The target is a bacterial 4Fe-4S ferredoxin-type domain-containing protein.

Target sequence: MGYHEWKSCIDACLQCAAVCNHCAASCTQEDDVNMMANCIALDMQCAAVCYTAAQLMSMGSDKAKAMCVICAELCEACGNECGKHDMKHCQECSQLCLACAQECRKMAA

Starting minibinder sequence: SKLSKAEQIIVFRQIKNLLSPLILEYLEKAKKKGKSDEEVIKFFREAFKAIDEQFEKNKDSFDFSDIFEFYEKIVLSN

The predicted pose of the binder on its target:
């Protein structure tokens, strides 16, 4: 019975994945896309892992905790990188990613 | 080589659509092989670290298709 127990982490991962996709797409619209390249790469990796972790937790998979370990690490890295940039989409992404990393650490513990 | 802004958007869309399927494909293979959670965690740590290292080495000329090709090669080789 993972879904109800893990719902806080599932919701955090879904919110993080959505904001990471938004941030990555917004970064590709910046005049200097190369300056945003680290943020784009981490956003894409983080979003993919967050969606996967949310799916696994929702289904009660025995790999959900392993994916949350990776999700926490990527969300922390993505949040730290995005936090370097002043754009609204980067700051919003940073906040949600760091919050998601905390939820994923609790889930994997 | 540098990509135009329009080309980067196209490559970004392609990479975004393929990452989750590649992760799920690896997890199915790992389950069939009986890999432990620690082995799965180690694999993803190494894969994402390798992507980060390649990105840092090619920062000024980075091509997003290189990320996908490198990640796909890592996933499919295991």
């Amino acid at each position: 019975m993972g879904y109800h127990e893990w719902k806080s982490c599932i919701d955090a991962c879904l919110q993080c994945a959505a904001v990471c996709n938004h941030c990555a797409a917004s970064c590709t619209q910046e005049d200097d896309v190369n300056m945003m390249a680290n943020c784009i790469a981490l956003d894409m990796q983080c979003a993919a892992v967050c969606y996967t972790a949310a799916q696994l937790m929702s289904m009660g998979s025995d790999k959900a905790k392993a994916m949350c370990v990776i999700c926490a690490e990527l969300c922390e890295a993505c949040g730290n990188e995005c936090g370097k940039h002043d754009m609204k989409h980067c700051q919003e992404c940073s906040q949600l990613c760091l919050a998601c990393a905390q939820e994923c650490r609790k889930m994997a513990a | 080589s540098k990509l135009s802004k329009a080309e980067q958007i196209i490559v970004f869309r392609q990479i975004k659509n393929l990452l989750s399927p590649l992760i799920l494909e690896y997890l199915e293979k790992a389950k069939k092989k009986g890999k432990s959670d620690e082995e799965v965690i180690k694999f993803f740590r190494e894969a994402f670290k390798a992507i980060d290292e390649q990105f840092e080495k090619n920062k000024d000329s980075f091509d997003f298709s290189d990320i996908f090709e490198f990640y796909e090669k890592i996933v499919l080789s295991n």

All structures and binding effects described here are computed predictions, not measurements.

With K5F and S36V applied, binding to the target is predicted to be maintained. In the binder's first helix, Lys5 hydrogen-bonds to the target backbone at Gln29 and Glu30, which phenylalanine's side chain cannot do. The binder adopts a different pose, with loop residue Val36 meeting the target's Val33 and Asn34. The starting design remains the incumbent, the best so far.

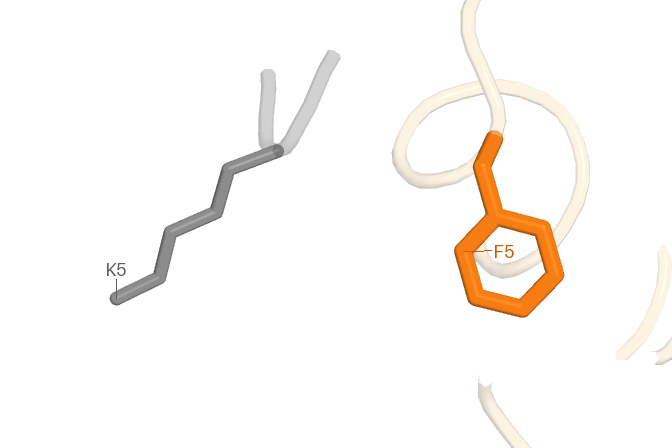
K5F, with the old binder laid onto the new pose; close-ups show old side chains in gray, new ones in orange and any nearby target residues in blue. Only one of the repeated predictions is pictured each time, with dashes for its possible hydrogen bonds; only those that persist from model to model count as bonds in the text.

The variant with F12E, I15D, D37S and I41V is predicted to bind less avidly than the incumbent, and no reliable pose emerges. Binder residues Phe12 and Ile15 cover a largely nonpolar target patch around Met44, where two acids would probably be costly to bury. Serine also cannot keep Asp37's salt bridge to the target's Lys63.

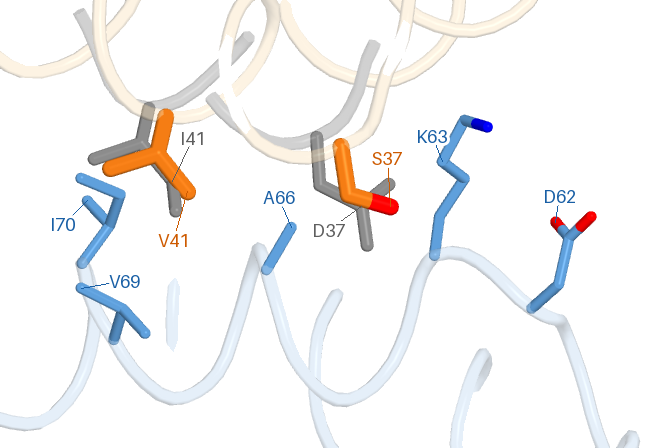
I41V and D37S beside target residues Asp62, Lys63, Ala66, Val69 and Ile70.

If the binder takes on K5T, F44Y, F48I and I51L, its engagement is expected to be impaired. In its second helix, Phe44 rests on the target's Met67 and Ile70, while Phe48 spans Gln45, Val49, Ile70 and Leu74. An added hydroxyl and a smaller side chain may suit this greasy surface poorly, though the variant's placement is too uncertain to tell.

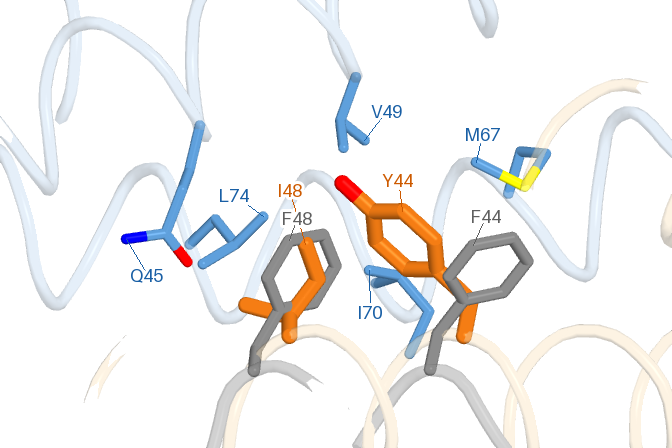
F44Y and F48I laid onto the incumbent's pose, near target residues Val49, Met67, Ile70 and Leu74.

Following V40A and F55W, the binder is predicted to bind more weakly, with no dependable pose. Its Phe55 lies against the target's Ala37 and Asn38, where tryptophan may be too bulky. Val40 only grazes the target's Lys63, but shortening it could also contribute.

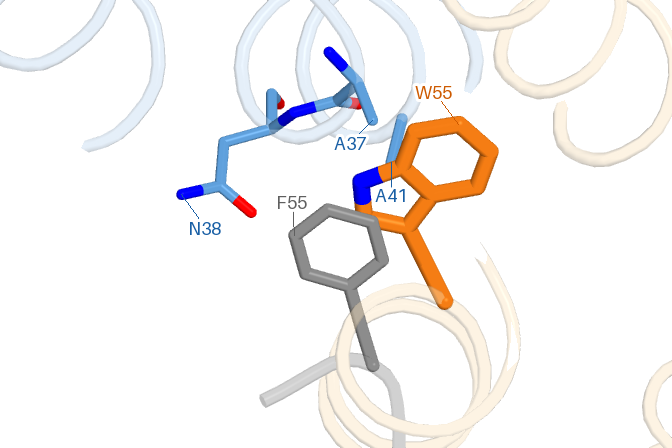
F55W laid onto the incumbent's pose, near target residues Ala37, Asn38 and Ala41.

With F44L and I51F applied, computed binding is reduced. Leucine offers the target's Met67 and Ile70 less surface, while phenylalanine adds bulk where the binder's Ile51 just reaches the target's Gln45. The model settles on no trustworthy pose, and the two effects cannot be separated.

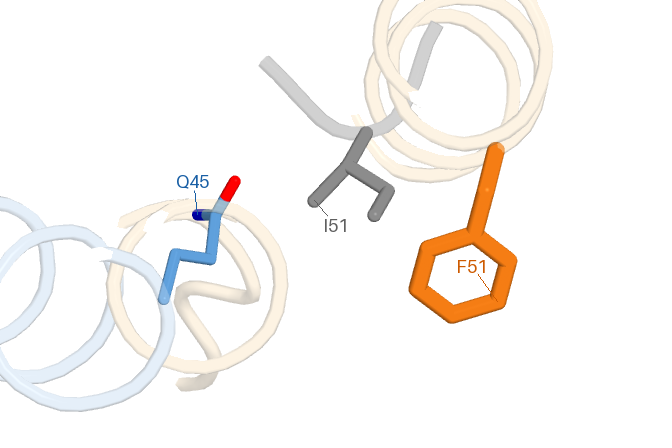
I51F laid onto the incumbent's pose, near the target's Gln45.

The variant with L24M and F44L is predicted to bind more avidly, and it becomes the incumbent. In the binder's first helix, the longer, flexible Met24 keeps leucine's contact with the target's Thr52 and extends to Leu56. Leu44 retains the target's Ile70, and the binder's Ser20 gains a hydrogen bond to Thr52, although a few packing contacts elsewhere lapse. Since F44L is tolerated here, I51F is the likelier culprit in the previous round.

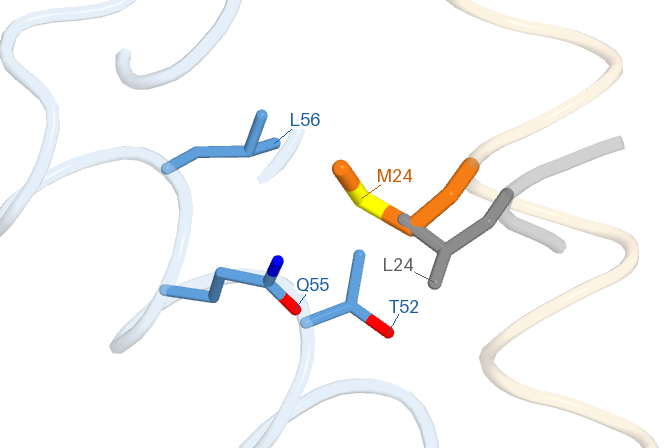
L24M beside target residues Thr52, Gln55 and Leu56.

If the binder takes on S20Q and K31E, its engagement is expected to be enhanced, so both mutations are carried forward. Gln20 trades serine's hydrogen bond for packing against the target's Tyr51 and Thr52, plausibly benefiting from its longer reach. The binder's Glu31 sits near the target's Asp62, a pairing of like charges that does not explain the gain.

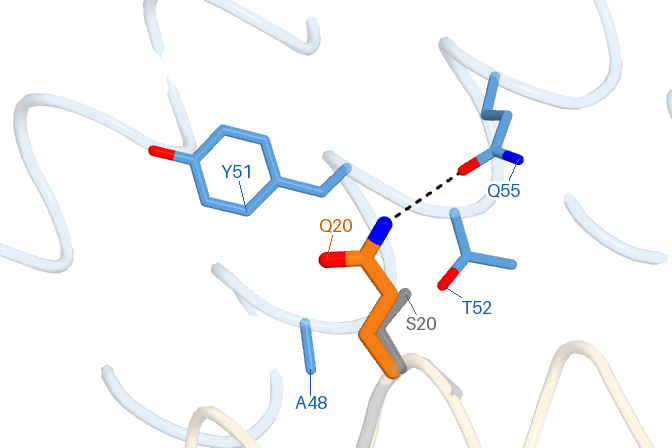
S20Q beside target residues Ala48, Tyr51, Thr52 and Gln55.

Following F12I, I15G, K16R and E69K, the binder is expected to bind more strongly, and this design becomes the incumbent. Ile12 stays nonpolar, touching the target's Ala24 and Thr28 where phenylalanine touched Ala24, Ile40 and Met44. The binder's Gly15, Arg16 and Lys69 make no consistent target contact in this model, so the contacts leave the improvement unexplained.

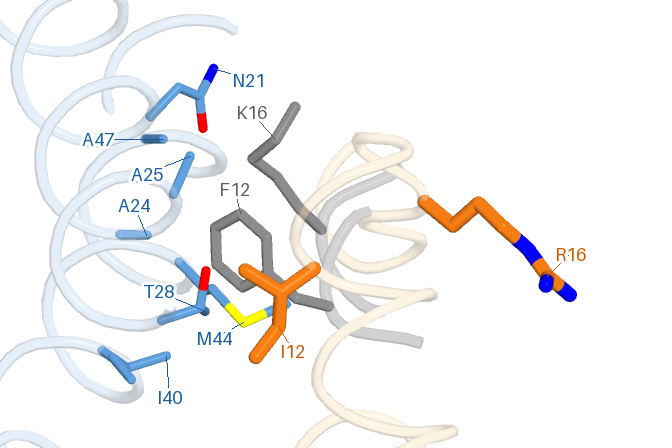
F12I and K16R near target residues including Asn21, Ala24, Thr28, Ile40 and Met44.

With L19V, I23L, R45D and F48W applied, predicted binding is much reduced, and no credible pose remains. Aspartate replaces the binder's Arg45, turning a salt bridge with the target's Glu73 into a likely repulsion. The other mutations reshape side chains that meet the target's Ala48, Val49, Met67 and Ile70, so poorer packing may add to the loss.

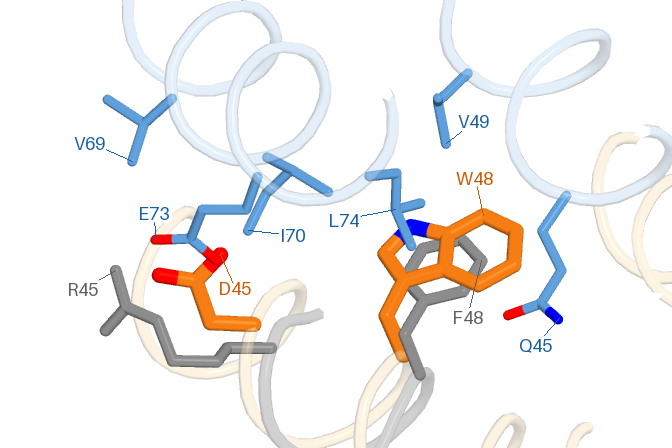
F48W and R45D laid onto the incumbent's pose, near target residues Val49, Ile70, Glu73 and Leu74.

The variant with Q20K, K35E, L44M and I67M is expected to bind far less avidly, and its placement is uncertain. In the incumbent, Gln20 lies against the target's Ala48 and Tyr51 and hydrogen-bonds to Gln55, a role lysine may fill poorly. Binder position 35 bonds to the target's Lys63 through its backbone, but glutamate there would add negative charge near Asp62. No single mutation can be blamed.

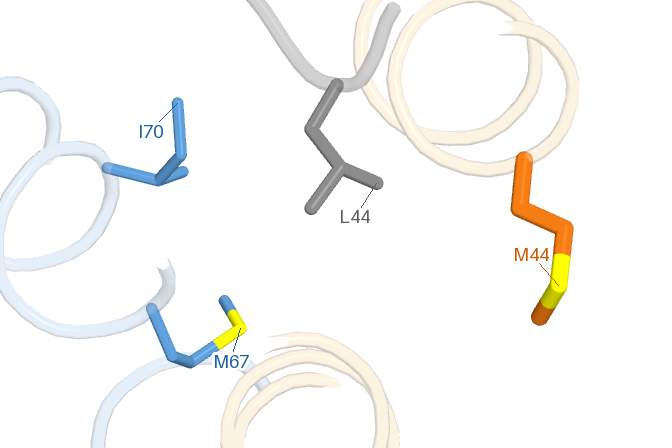
L44M laid onto the incumbent's pose, near target residues Met67 and Ile70.

If the binder takes on I9V alone, its modelled engagement is impaired. Ile9, in the first helix, rests on the target's Thr28, whereas valine, one carbon smaller, only brushes it. The binder's Gln20 also loses the target's Ala48. This isolated change suggests that isoleucine's extra reach helps seat the helix.

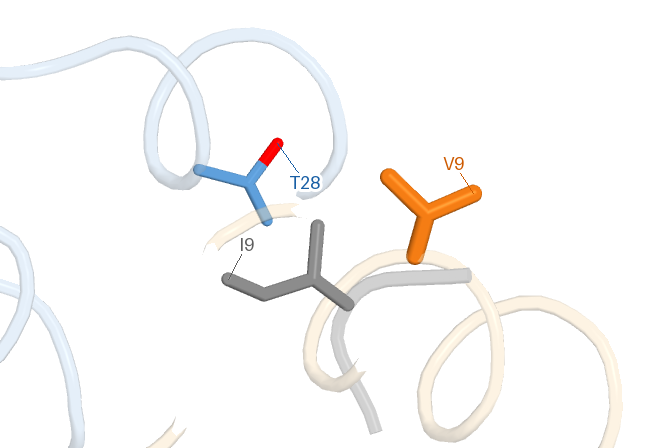
I9V beside the target's Thr28.

Following Q20E and L27F, the binder is predicted to bind more weakly. Phe27 meets the target's Thr52, Leu56, Lys63 and Met67 more fully than leucine does, but the binder's Ile23 shifts from Met67 to Thr52. Glu20 keeps the target's Tyr51 while losing Ala48 and the hydrogen bond to Gln55. Either the acid or crowding by the ring may outweigh the added packing.

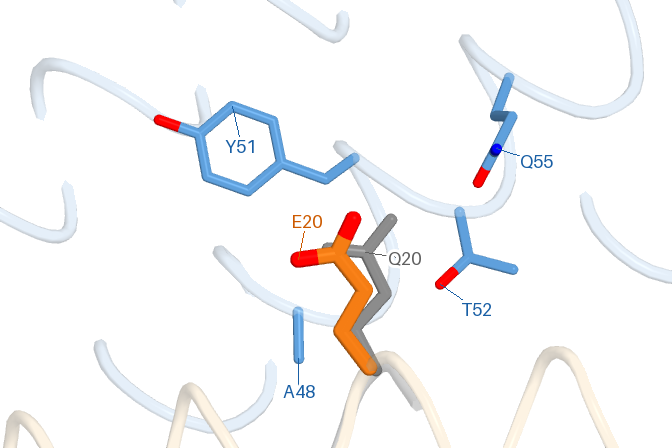
Q20E beside target residues Ala48, Tyr51, Thr52 and Gln55.

With L27K, I41W, I51T and F55L applied, computed binding is much reduced, with no convincing pose. The binder's Ile41 fits against the target's Ala66 and Val69, where tryptophan may be too large. Lys27 brings a charge toward the target's Leu56 and Met67, and Leu55 offers less surface to Ala37, Asn38 and Ala41. Any of these could contribute.

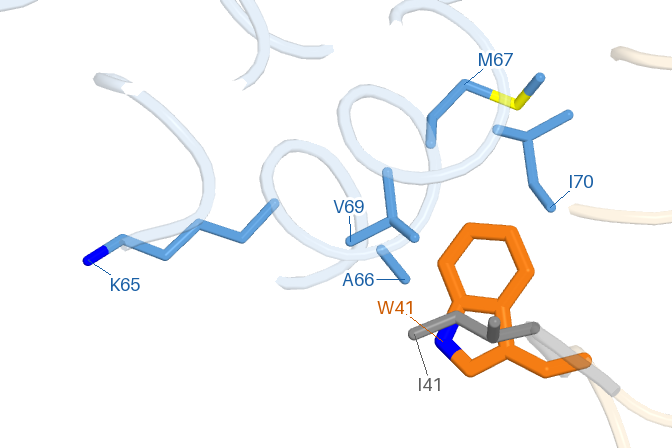
I41W laid onto the incumbent's pose, near target residues including Ala66, Val69 and Ile70.

The P21S variant is predicted to bind more avidly, and it becomes the incumbent. Neither residue makes steady contact with the target, but proline disrupts backbone hydrogen bonding, so serine may let the binder's first helix sit better. Consistent with this, Lys5 gains a hydrogen bond to the target's Thr28 backbone and packs against Gln29. The binder's Ile9 reaches the target's Ala25, while Ile12 leaves Ala24.

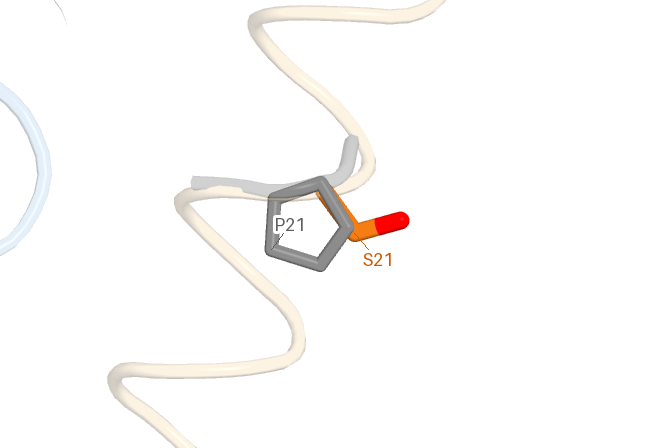
P21S, with no target residue close enough to be drawn.

If the binder takes on V11Q, its engagement is expected to be preserved. Neither side chain at this first-helix position holds on to the target, and the small contact shifts elsewhere appear to matter little. The incumbent stays.

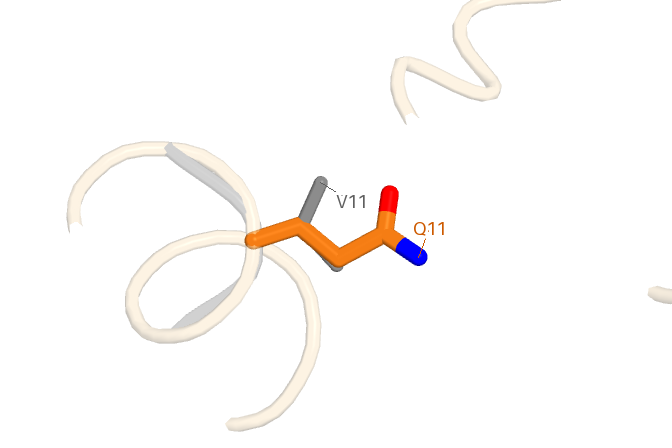
V11Q, with no target residue within drawing range.

Following G15E, E31M, K35Y and I41F, the binder is expected to bind far more weakly. Met31 replaces the like-charge pairing with packing on the target's Lys63, and Tyr35 keeps the backbone hydrogen bond. However, Phe41 leaves the target's Ala66 and Val69 for Ile70, and the binder's Lys5 and Ile9 lose their newly gained links to Thr28 and Ala25. The ring may dislodge the binder, or Glu15 may be unwelcome near the target's Met44.

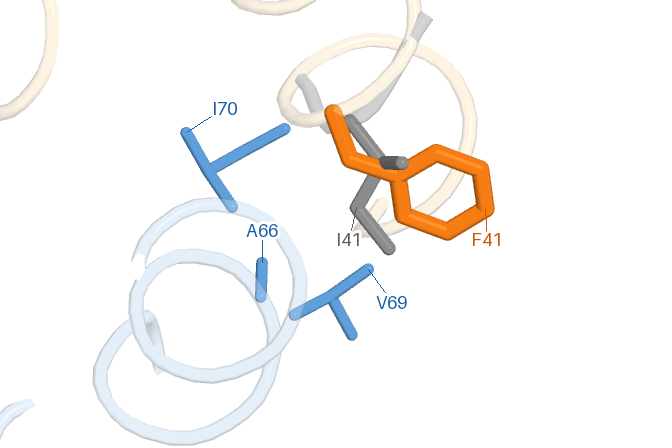
I41F beside target residues Ala66, Val69 and Ile70.

With I41V applied, predicted binding is maintained, and the incumbent is retained. Valine keeps both contacts with the target's Ala66 and Val69, suggesting that a compact branched side chain suffices. The second round's loss therefore more plausibly came from its other mutations.

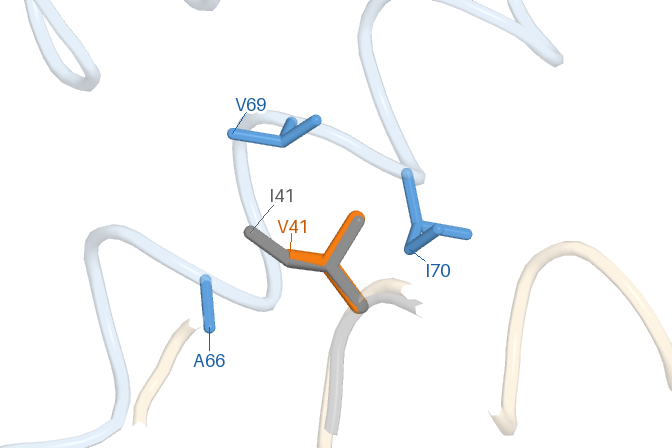
I41V beside target residues Ala66, Val69 and Ile70.

The variant with M24L and S61N is expected to bind about as well as the incumbent, and it is not adopted. Leu24 rests on the target's Thr52 instead of Gln55 and Leu56, while binder position 61 has no lasting target contact either way. Methionine thus seems dispensable at position 24 in this background.

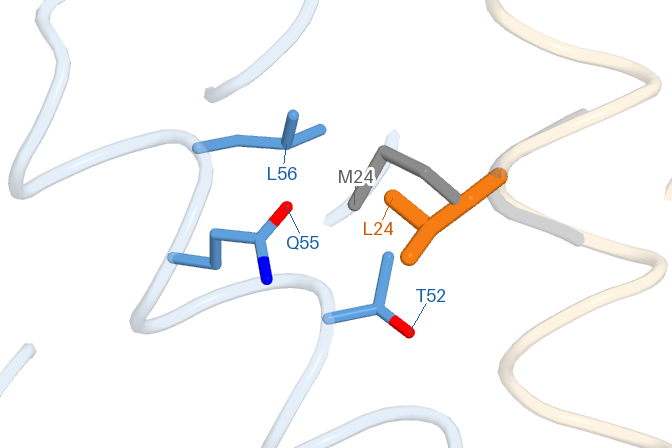
M24L beside target residues Thr52, Gln55 and Leu56.

The best design overall carries F12I, I15G, K16R, S20Q, P21S, L24M, K31E, F44L and E69K. It is predicted to bind far better than the starting design, with a confidently modelled interface.

Final sequence: SKLSKAEQIIVIRQGRNLLQSLIMEYLEKAEKKGKSDEEVIKFLREAFKAIDEQFEKNKDSFDFSDIFKFYEKIVLSN

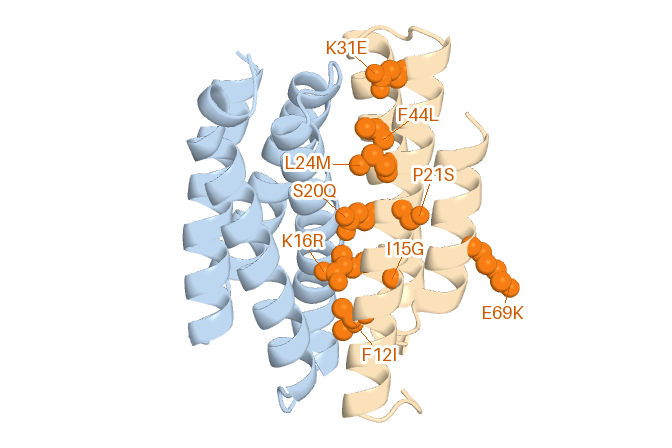
The final complex, with the target in pale blue, the binder in pale orange and side chains that differ from the start as orange spheres.

The predictions favor a binder that covers this target's helices with well-fitted nonpolar side chains. On the first helix, that means isoleucine at position 9 against the target's Ala25 and Thr28, Leu19 against Ala48, Ile23 against Met67, and methionine or leucine at 24. On the second, it means isoleucine or valine at 41 against the target's Ala66 and Val69, Leu44 against Met67 and Ile70, Phe48 across Val49, Ile70 and Leu74, and Phe55 over Ala37 and Ala41.

Polar residues complete the modelled fit. The binder's Arg45 pairs with the target's Glu73, Lys5 bonds to the Thr28 backbone, Arg16 to Asn21 and Asp52 to Gln45, while a neutral Gln20 lies against Ala48 and Tyr51.

The predictions disfavor proline at binder position 21 and shortening Ile9 to valine, both tested alone. Less certainly, since these came in combinations, they argue against acids at 12, 15 and 45, either charge at 20, aromatic rings at 41 and 51, and tryptophan at 48 or 55.